# Nanobody variants against a DUF4174 domain-containing protein

The target is a DUF4174 domain-containing protein from Sphingomonas.

Target sequence: MRGTFTPLRRWLRVIGPLLPLTLAAAVQAQPDSAERRDLDPRLIVIFAPSRSDPNLLRQRALLRQSQRGMAERDVHVIEVVGDTVAGAHDYAAALRQRYAVPRGRFGVVLVGRDGGVKFRSAEAVVPIRIERIIDAMPMRLREMSGR

Starting nanobody, numbered sequentially like the target: QVQLVESGGGLVQAGDSLRLSCAASGRTSSLHIMAWFRQAPGKEREFVAAITLRGGSTYYADSVRGRFTISKDNAKNTVNLRMNSLKSEDTAIYYCAAAALLFASEIGEPDFYLYWGQGTQVTVSS

Backbone model:
Amino acid sequence: MRGTFTPLRRWLRVIGPLLPLTLAAAVQAQPDSAERRDLDPRLIVIFAPSRSDPNLLRQRALLRQSQRGMAERDVHVIEVVGDTVAGAHDYAAALRQRYAVPRGRFGVVLVGRDGGVKFRSAEAVVPIRIERIIDAMPMRLREMSGR
Amino acid sequence: QVQLVESGGGLVQAGDSLRLSCAASGRTSSLHIMAWFRQAPGKEREFVAAITLRGGSTYYADSVRGRFTISKDNAKNTVNLRMNSLKSEDTAIYYCAAAALLFASEIGEPDFYLYWGQGTQVTVSS
């Protein structure tokens, strides 16, 4: 059936048929990973240039008030202050490289159970914002539904 | 909910050793740190020692450093405090505590900890 038909629409295909393919390539639903209960924790990684950094002090105070909400969401905290690391065995330089927070700057990074960065901020973040981000994640939604 | 139960308290002589244990049960997977505090009559509750449940990093109050050792047994979900060279000043109710978050600057603050045991009495006689 070798194209014995030459419709006018073939010219339109030459002009624009790739646009539909590019749009269709944008959507592929990925299944969530809800089949496990014994999972890696969610992480808040806090970076600061020094112990006296105002954003570090504010972030600690904010999170201290919200421990229950963080615990319910299986959130663990890692602090990288100068060259000192608390909450992990990694070197500070490795964590700064991994999460792209240079020495001398404050940063907060939220890491999902899959190891992906879900949120970052150059300033201290109110815990309710972190909780809302976590609660919108597919894996968190399954945890809250008991599946 | 996490429940903490201390054991191993008692009456001992100055210079003796004693071992306290804290067993954790319930949703223990959310815990990051466990600690011992103590409270003598008429005094504020004070930090003694803490251990992180991942990695096993340890922290000690200056008053007990070198005499007390904190350790964990992950198989039993327990944290132990070995107390050597006990002094009359060590007489107190010893409390086990646990928290879900770790801040190095907050380890010694009782208000940081979410869960508490009922306490076990340690009495050191002269």

All structures and effects on binding described here are computed, and however reasonable they look, none has been measured.

## L114->I

The first parent is the starting nanobody, which has no reliable pose, so L114 in its CDR3 has no assignable contacts. Isoleucine is predicted to leave the stability of the complex about the same, and the change is dropped. I114 rests against the target's helical Q67 and R68, but this brings no evident advantage.

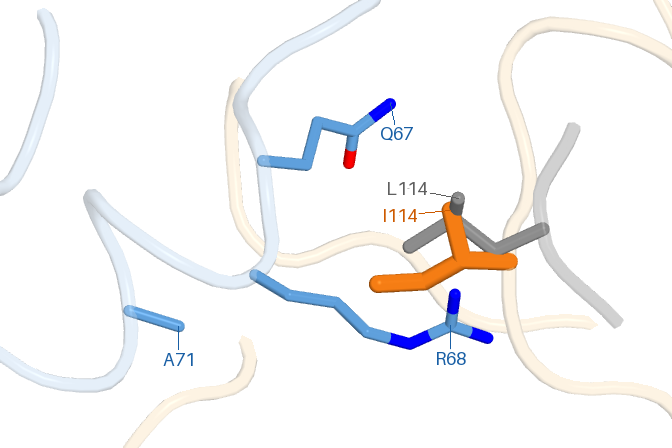
L114->I near target Q67, R68 and A71, with the old side chain gray, the new one orange and target residues blue. These views use one predicted model apiece and draw its polar contacts as dashes; a bond that most other predictions lack is treated as absent in the text.

## F112->M

F112, also in CDR3, likewise has no known partner. With methionine, predicted stability is essentially unchanged, and the parent stays. The pose remains uncertain, though a flexible hydrophobic side chain seems an acceptable substitute for the ring.

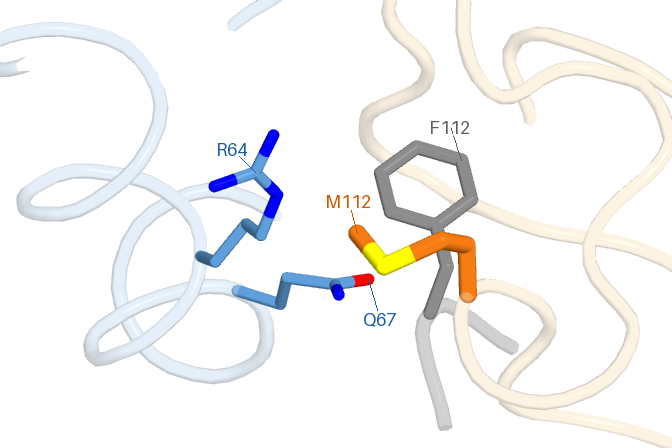
F112->M near target R64 and Q67.

## F112->E

The same unplaced phenylalanine becomes an acid. This is predicted to destabilize the complex and is rejected. No dependable pose emerges, but the contrast with methionine suggests that the position prefers nonpolar character.

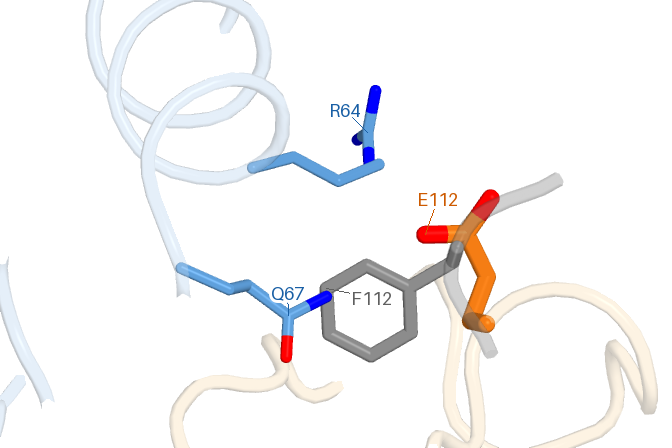
F112->E near target R64 and Q67.

## F103->T

Threonine replaces F103, another CDR3 aromatic without defined contacts. The prediction is a less stable complex, so phenylalanine stays. The variant is also unplaced, leaving the loss of hydrophobic surface as only a possible cause.

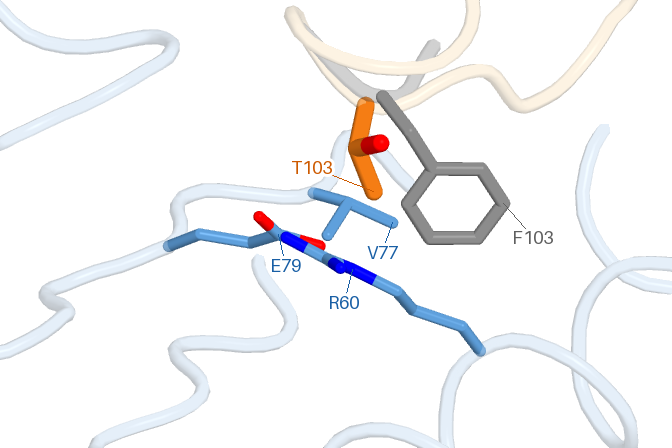
F103->T near target R60, V77 and E79, with the parent laid onto the variant's pose.

## L101->D

CDR3 residue L101, whose partners are unresolved, becomes aspartate. The change is predicted to destabilize the complex and is discarded. No trustworthy pose explains this, although a carboxylate would be costly wherever leucine is buried.

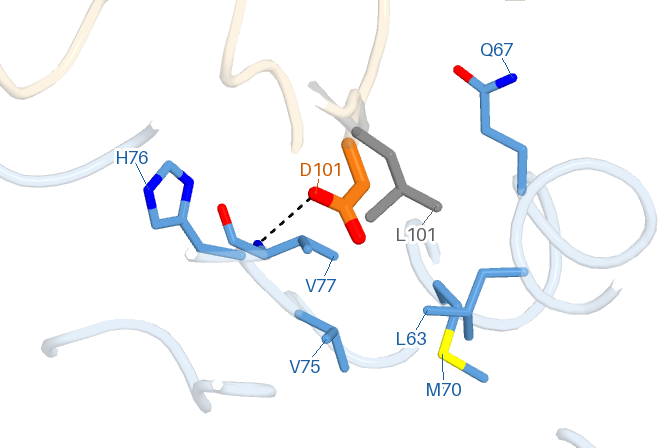
L101->D near target L63, Q67, M70 and V77.

## G55->T

G55 lies in CDR2 and has no established contact. Adding a side chain has no appreciable predicted effect, and the parent is retained. T55 only grazes target T6 and H89, probably too lightly to matter.

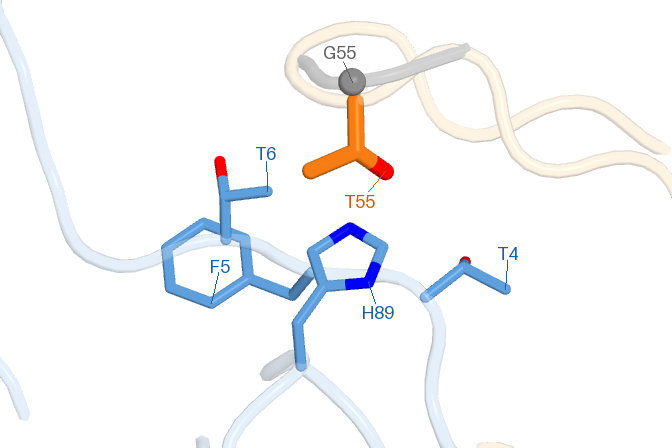
G55->T near target T6 and H89, with the parent laid onto the variant's pose.

## E106->A

This variant removes the charge of E106 in CDR3, which has no defined partner in the parent. Predicted stability holds about level, and glutamate stays. A106 brushes target R64. With the parent unplaced, the comparison says little about what the acid could contribute in a settled interface.

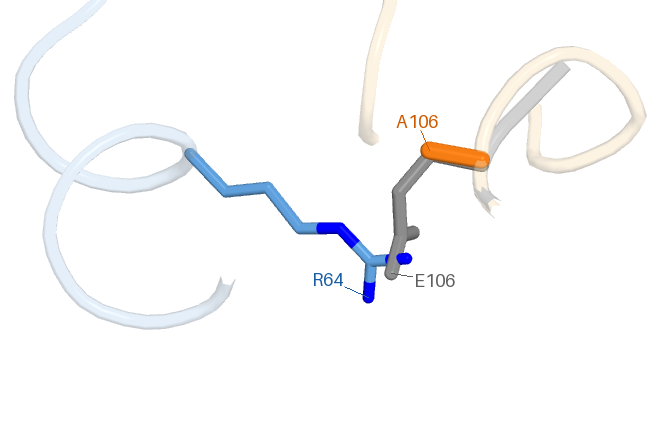
E106->A near target R64.

## S30->E

S30, a CDR1 residue without assignable contacts, becomes glutamate. The change is predicted to stabilize the complex greatly, and this variant becomes the parent. E30 lightly touches target R68 and A71. Attraction to the arginine may help orient the nanobody, though such sparse contact does not fully explain so large an effect.

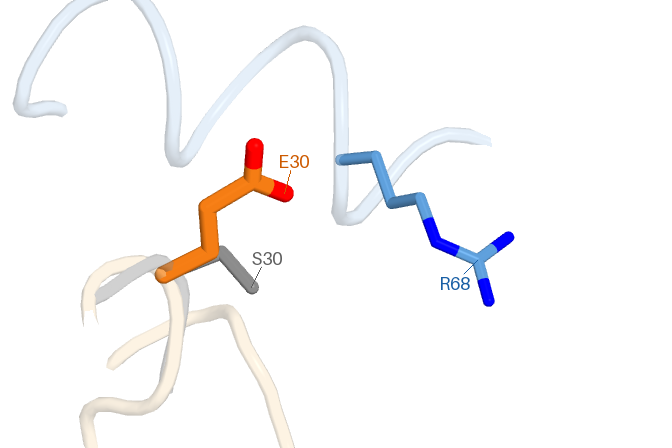
S30->E near target R68, with the parent laid onto the variant's pose.

## A100->V

In the new parent, A100 of CDR3 lies against target Q67 and hydrogen-bonds to it through the backbone. Valine is predicted to destabilize the complex severely and is not kept. V100 contacts target Q67 and A71, but the pose shifts, and binder positions 100 and 101 both lose their backbone bonds to Q67. The branched side chain probably prevents the close approach those bonds require.

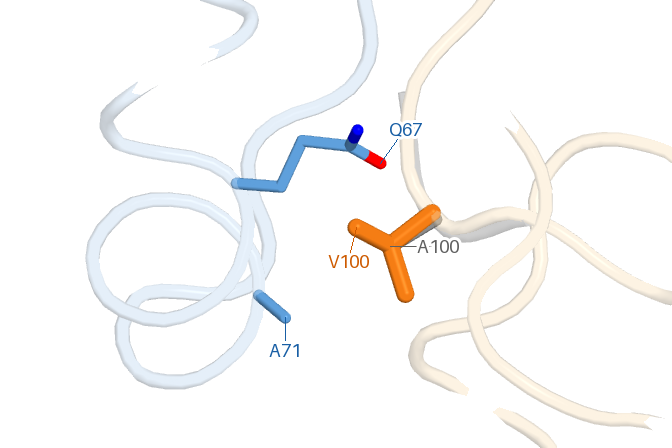
A100->V near target Q67 and A71, with the parent laid onto the variant's pose.

## A99->V

The neighboring binder residue, A99, only skims target Q67. A large predicted destabilization follows its replacement by valine, so alanine stays. The variant has no reliable pose. Because alanine contributes so little directly, the extra bulk may be disturbing the shape of CDR3.

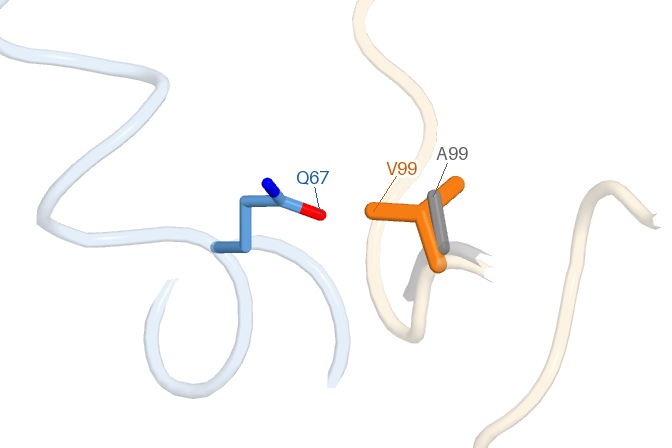
A99->V near target Q67, with the variant laid onto the parent's pose.

## A104->V

A104 in CDR3 sits against A86 on a target strand. Valine here is predicted to stabilize the complex and is carried forward alongside E30. The pose shifts, and V104 meets G87 in the adjoining target loop. Alanine and glycine leave an open surface, which a somewhat larger nonpolar group plausibly covers better.

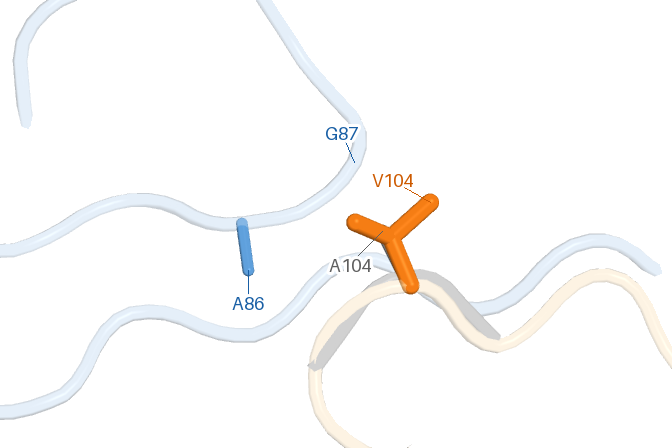
A104->V near target A86 and G87.

## L102->F

L102 in CDR3 packs against target H76 and forms a backbone-to-backbone hydrogen bond with V77 on the same strand. With phenylalanine, the complex is predicted to be far less stable, and the parent stands.

F102 loses both interactions and lies against target G87 in a shifted pose. Binder S105 gains a hydrogen bond to target R60, but binder V104 leaves G87, and binder E106 loses its packing and salt bridge with R60. The ring appears too bulky to preserve the backbone pairing.

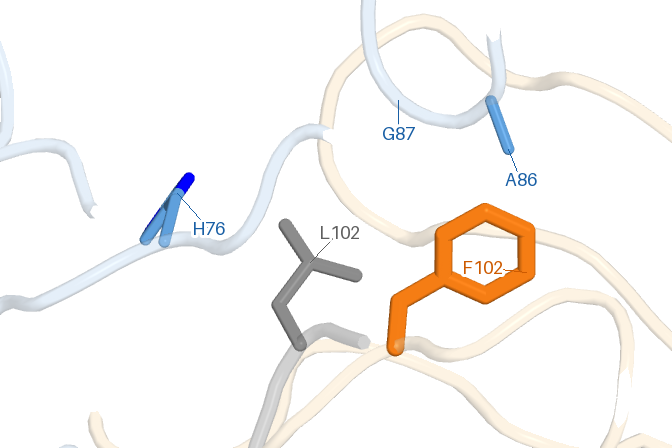
L102->F near target H76, A86 and G87.

## S105->A

S105 in CDR3 contacts and hydrogen-bonds to E79 on a target strand. Removing its hydroxyl is predicted to stabilize the complex, and the variant, which retains E30 and V104, becomes the parent.

A105 still packs against E79. Binder F103 loses contact with E79 and binder F112 with target R64, but binder E106 also no longer sits close to the like-charged E79. Relief of that repulsion may outweigh the lost hydrogen bond and packing.

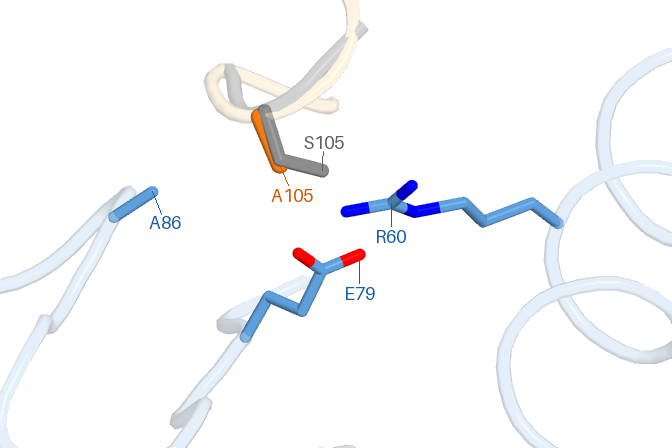
S105->A near target R60, E79 and A86.

## A99->L

Binder A99, still in marginal contact with target Q67, now becomes leucine. The change is predicted to destabilize the complex strongly and is rejected.

L99 makes no more contact than alanine, and the pose moves. Binder A100 and L101 lose their backbone bonds to Q67, and A100 its packing. Binder F112 regains target R64, while binder E106 again approaches target E79. Together with valine, this suggests that position 99 has little room.

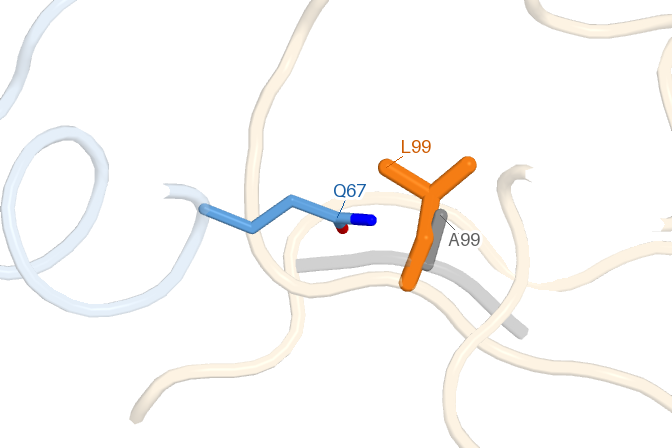
A99->L near target Q67.

## L102->Y

Tyrosine replaces binder L102, which lies on target H76 and pairs with the backbone of V77. Predicted stability falls sharply, and leucine is kept.

In the displaced pose, Y102 retains only a faint contact with V77. Binder H32, L101 and F112 gain packing on target H76, L63 and R64, respectively. However, binder V104 and A105 leave target G87 and E79, and the salt bridge from binder E106 to target R60 breaks. Both aromatic variants lose the strand pairing, pointing to ring size or shape as the problem.

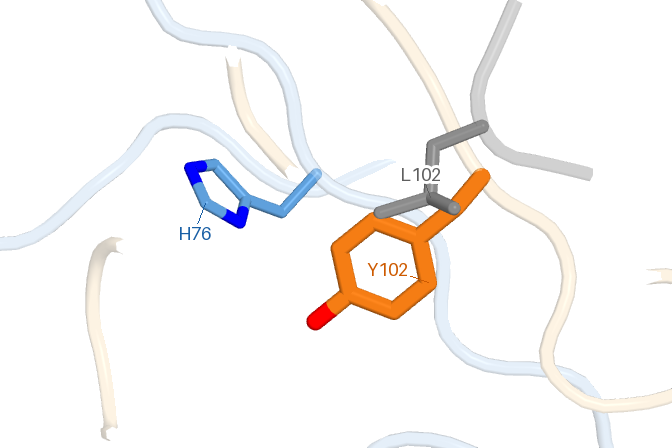
L102->Y near target H76.

## L101->H

Binder L101 packs among target Q67, M70 and V77, and its backbone hydrogen-bonds to Q67. Histidine is predicted to cause a major destabilization and is discarded. The pose becomes unreliable. As with aspartate, a polar group seems poorly suited to this largely nonpolar site between helix and strand.

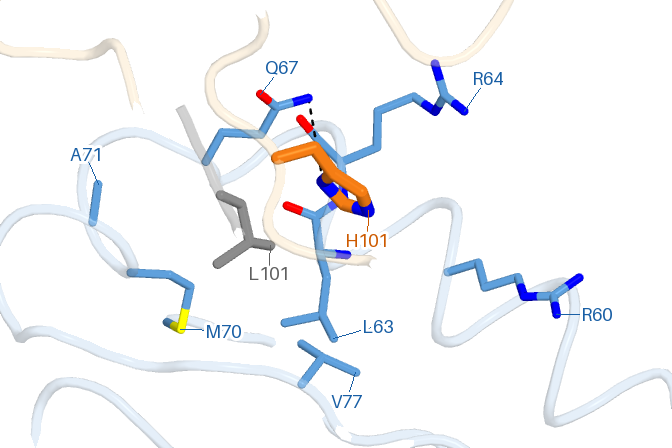
L101->H near target L63, Q67, M70 and V77.

## R54->S

R54 in CDR2 forms a salt bridge with D74 in a target loop. Serine makes little difference to predicted stability, and the parent is retained. S54 has no persistent target contact, so the bridge appears dispensable, perhaps because water competes for both charges.

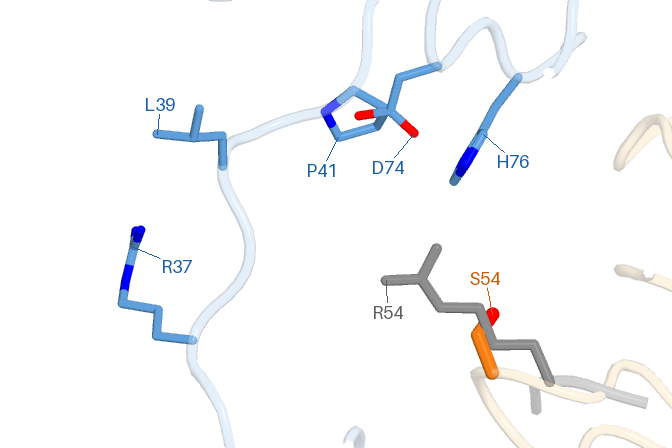
R54->S near target R37, D74 and H76.

## The final design

The best design carries S30->E + A104->V + S105->A. Its complex is predicted to be far more stable than that of the starting nanobody, and its interface is modelled with confidence.

Final sequence: QVQLVESGGGLVQAGDSLRLSCAASGRTSELHIMAWFRQAPGKEREFVAAITLRGGSTYYADSVRGRFTISKDNAKNTVNLRMNSLKSEDTAIYYCAAAALLFVAEIGEPDFYLYWGQGTQVTVSS

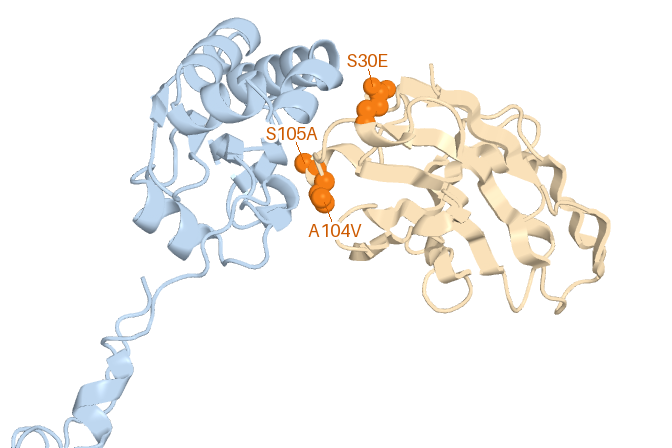
The final complex, with the target pale blue, the binder pale orange and the changed side chains at 30, 104 and 105 as orange spheres.

## What the predictions favor

CDR3 carries most of the modelled interface. Target Q67 is central, forming hydrogen bonds with the backbones of binder A100, L101 and F112 and touching binder L114. The predictions favor small residues at 99 and 100, leucine at 101 against target M70 and V77, and leucine at 102, where the backbone pairs with V77.

Nonpolar side chains suit the rest of this surface. Binder F103 covers target R60, L63 and V77, V104 covers target A86 and G87, and A105 is preferred over serine beside target E79. Position 112 appears to accept phenylalanine or methionine.

Acids complement the target's helical arginines. Binder E30, the change with the largest predicted benefit, ends in a salt bridge with target R68, which also hydrogen-bonds to binder Y115. Binder E106 bridges to target R60 and R64, although its removal was neutral in the starting design. The bridge to target D74 appears optional.

The predictions disfavor added bulk at 99 or 100, polar residues at 101, aromatics at 102, threonine at 103 and an acid at 112. Crowding an acid against target E79 is probably also worth avoiding.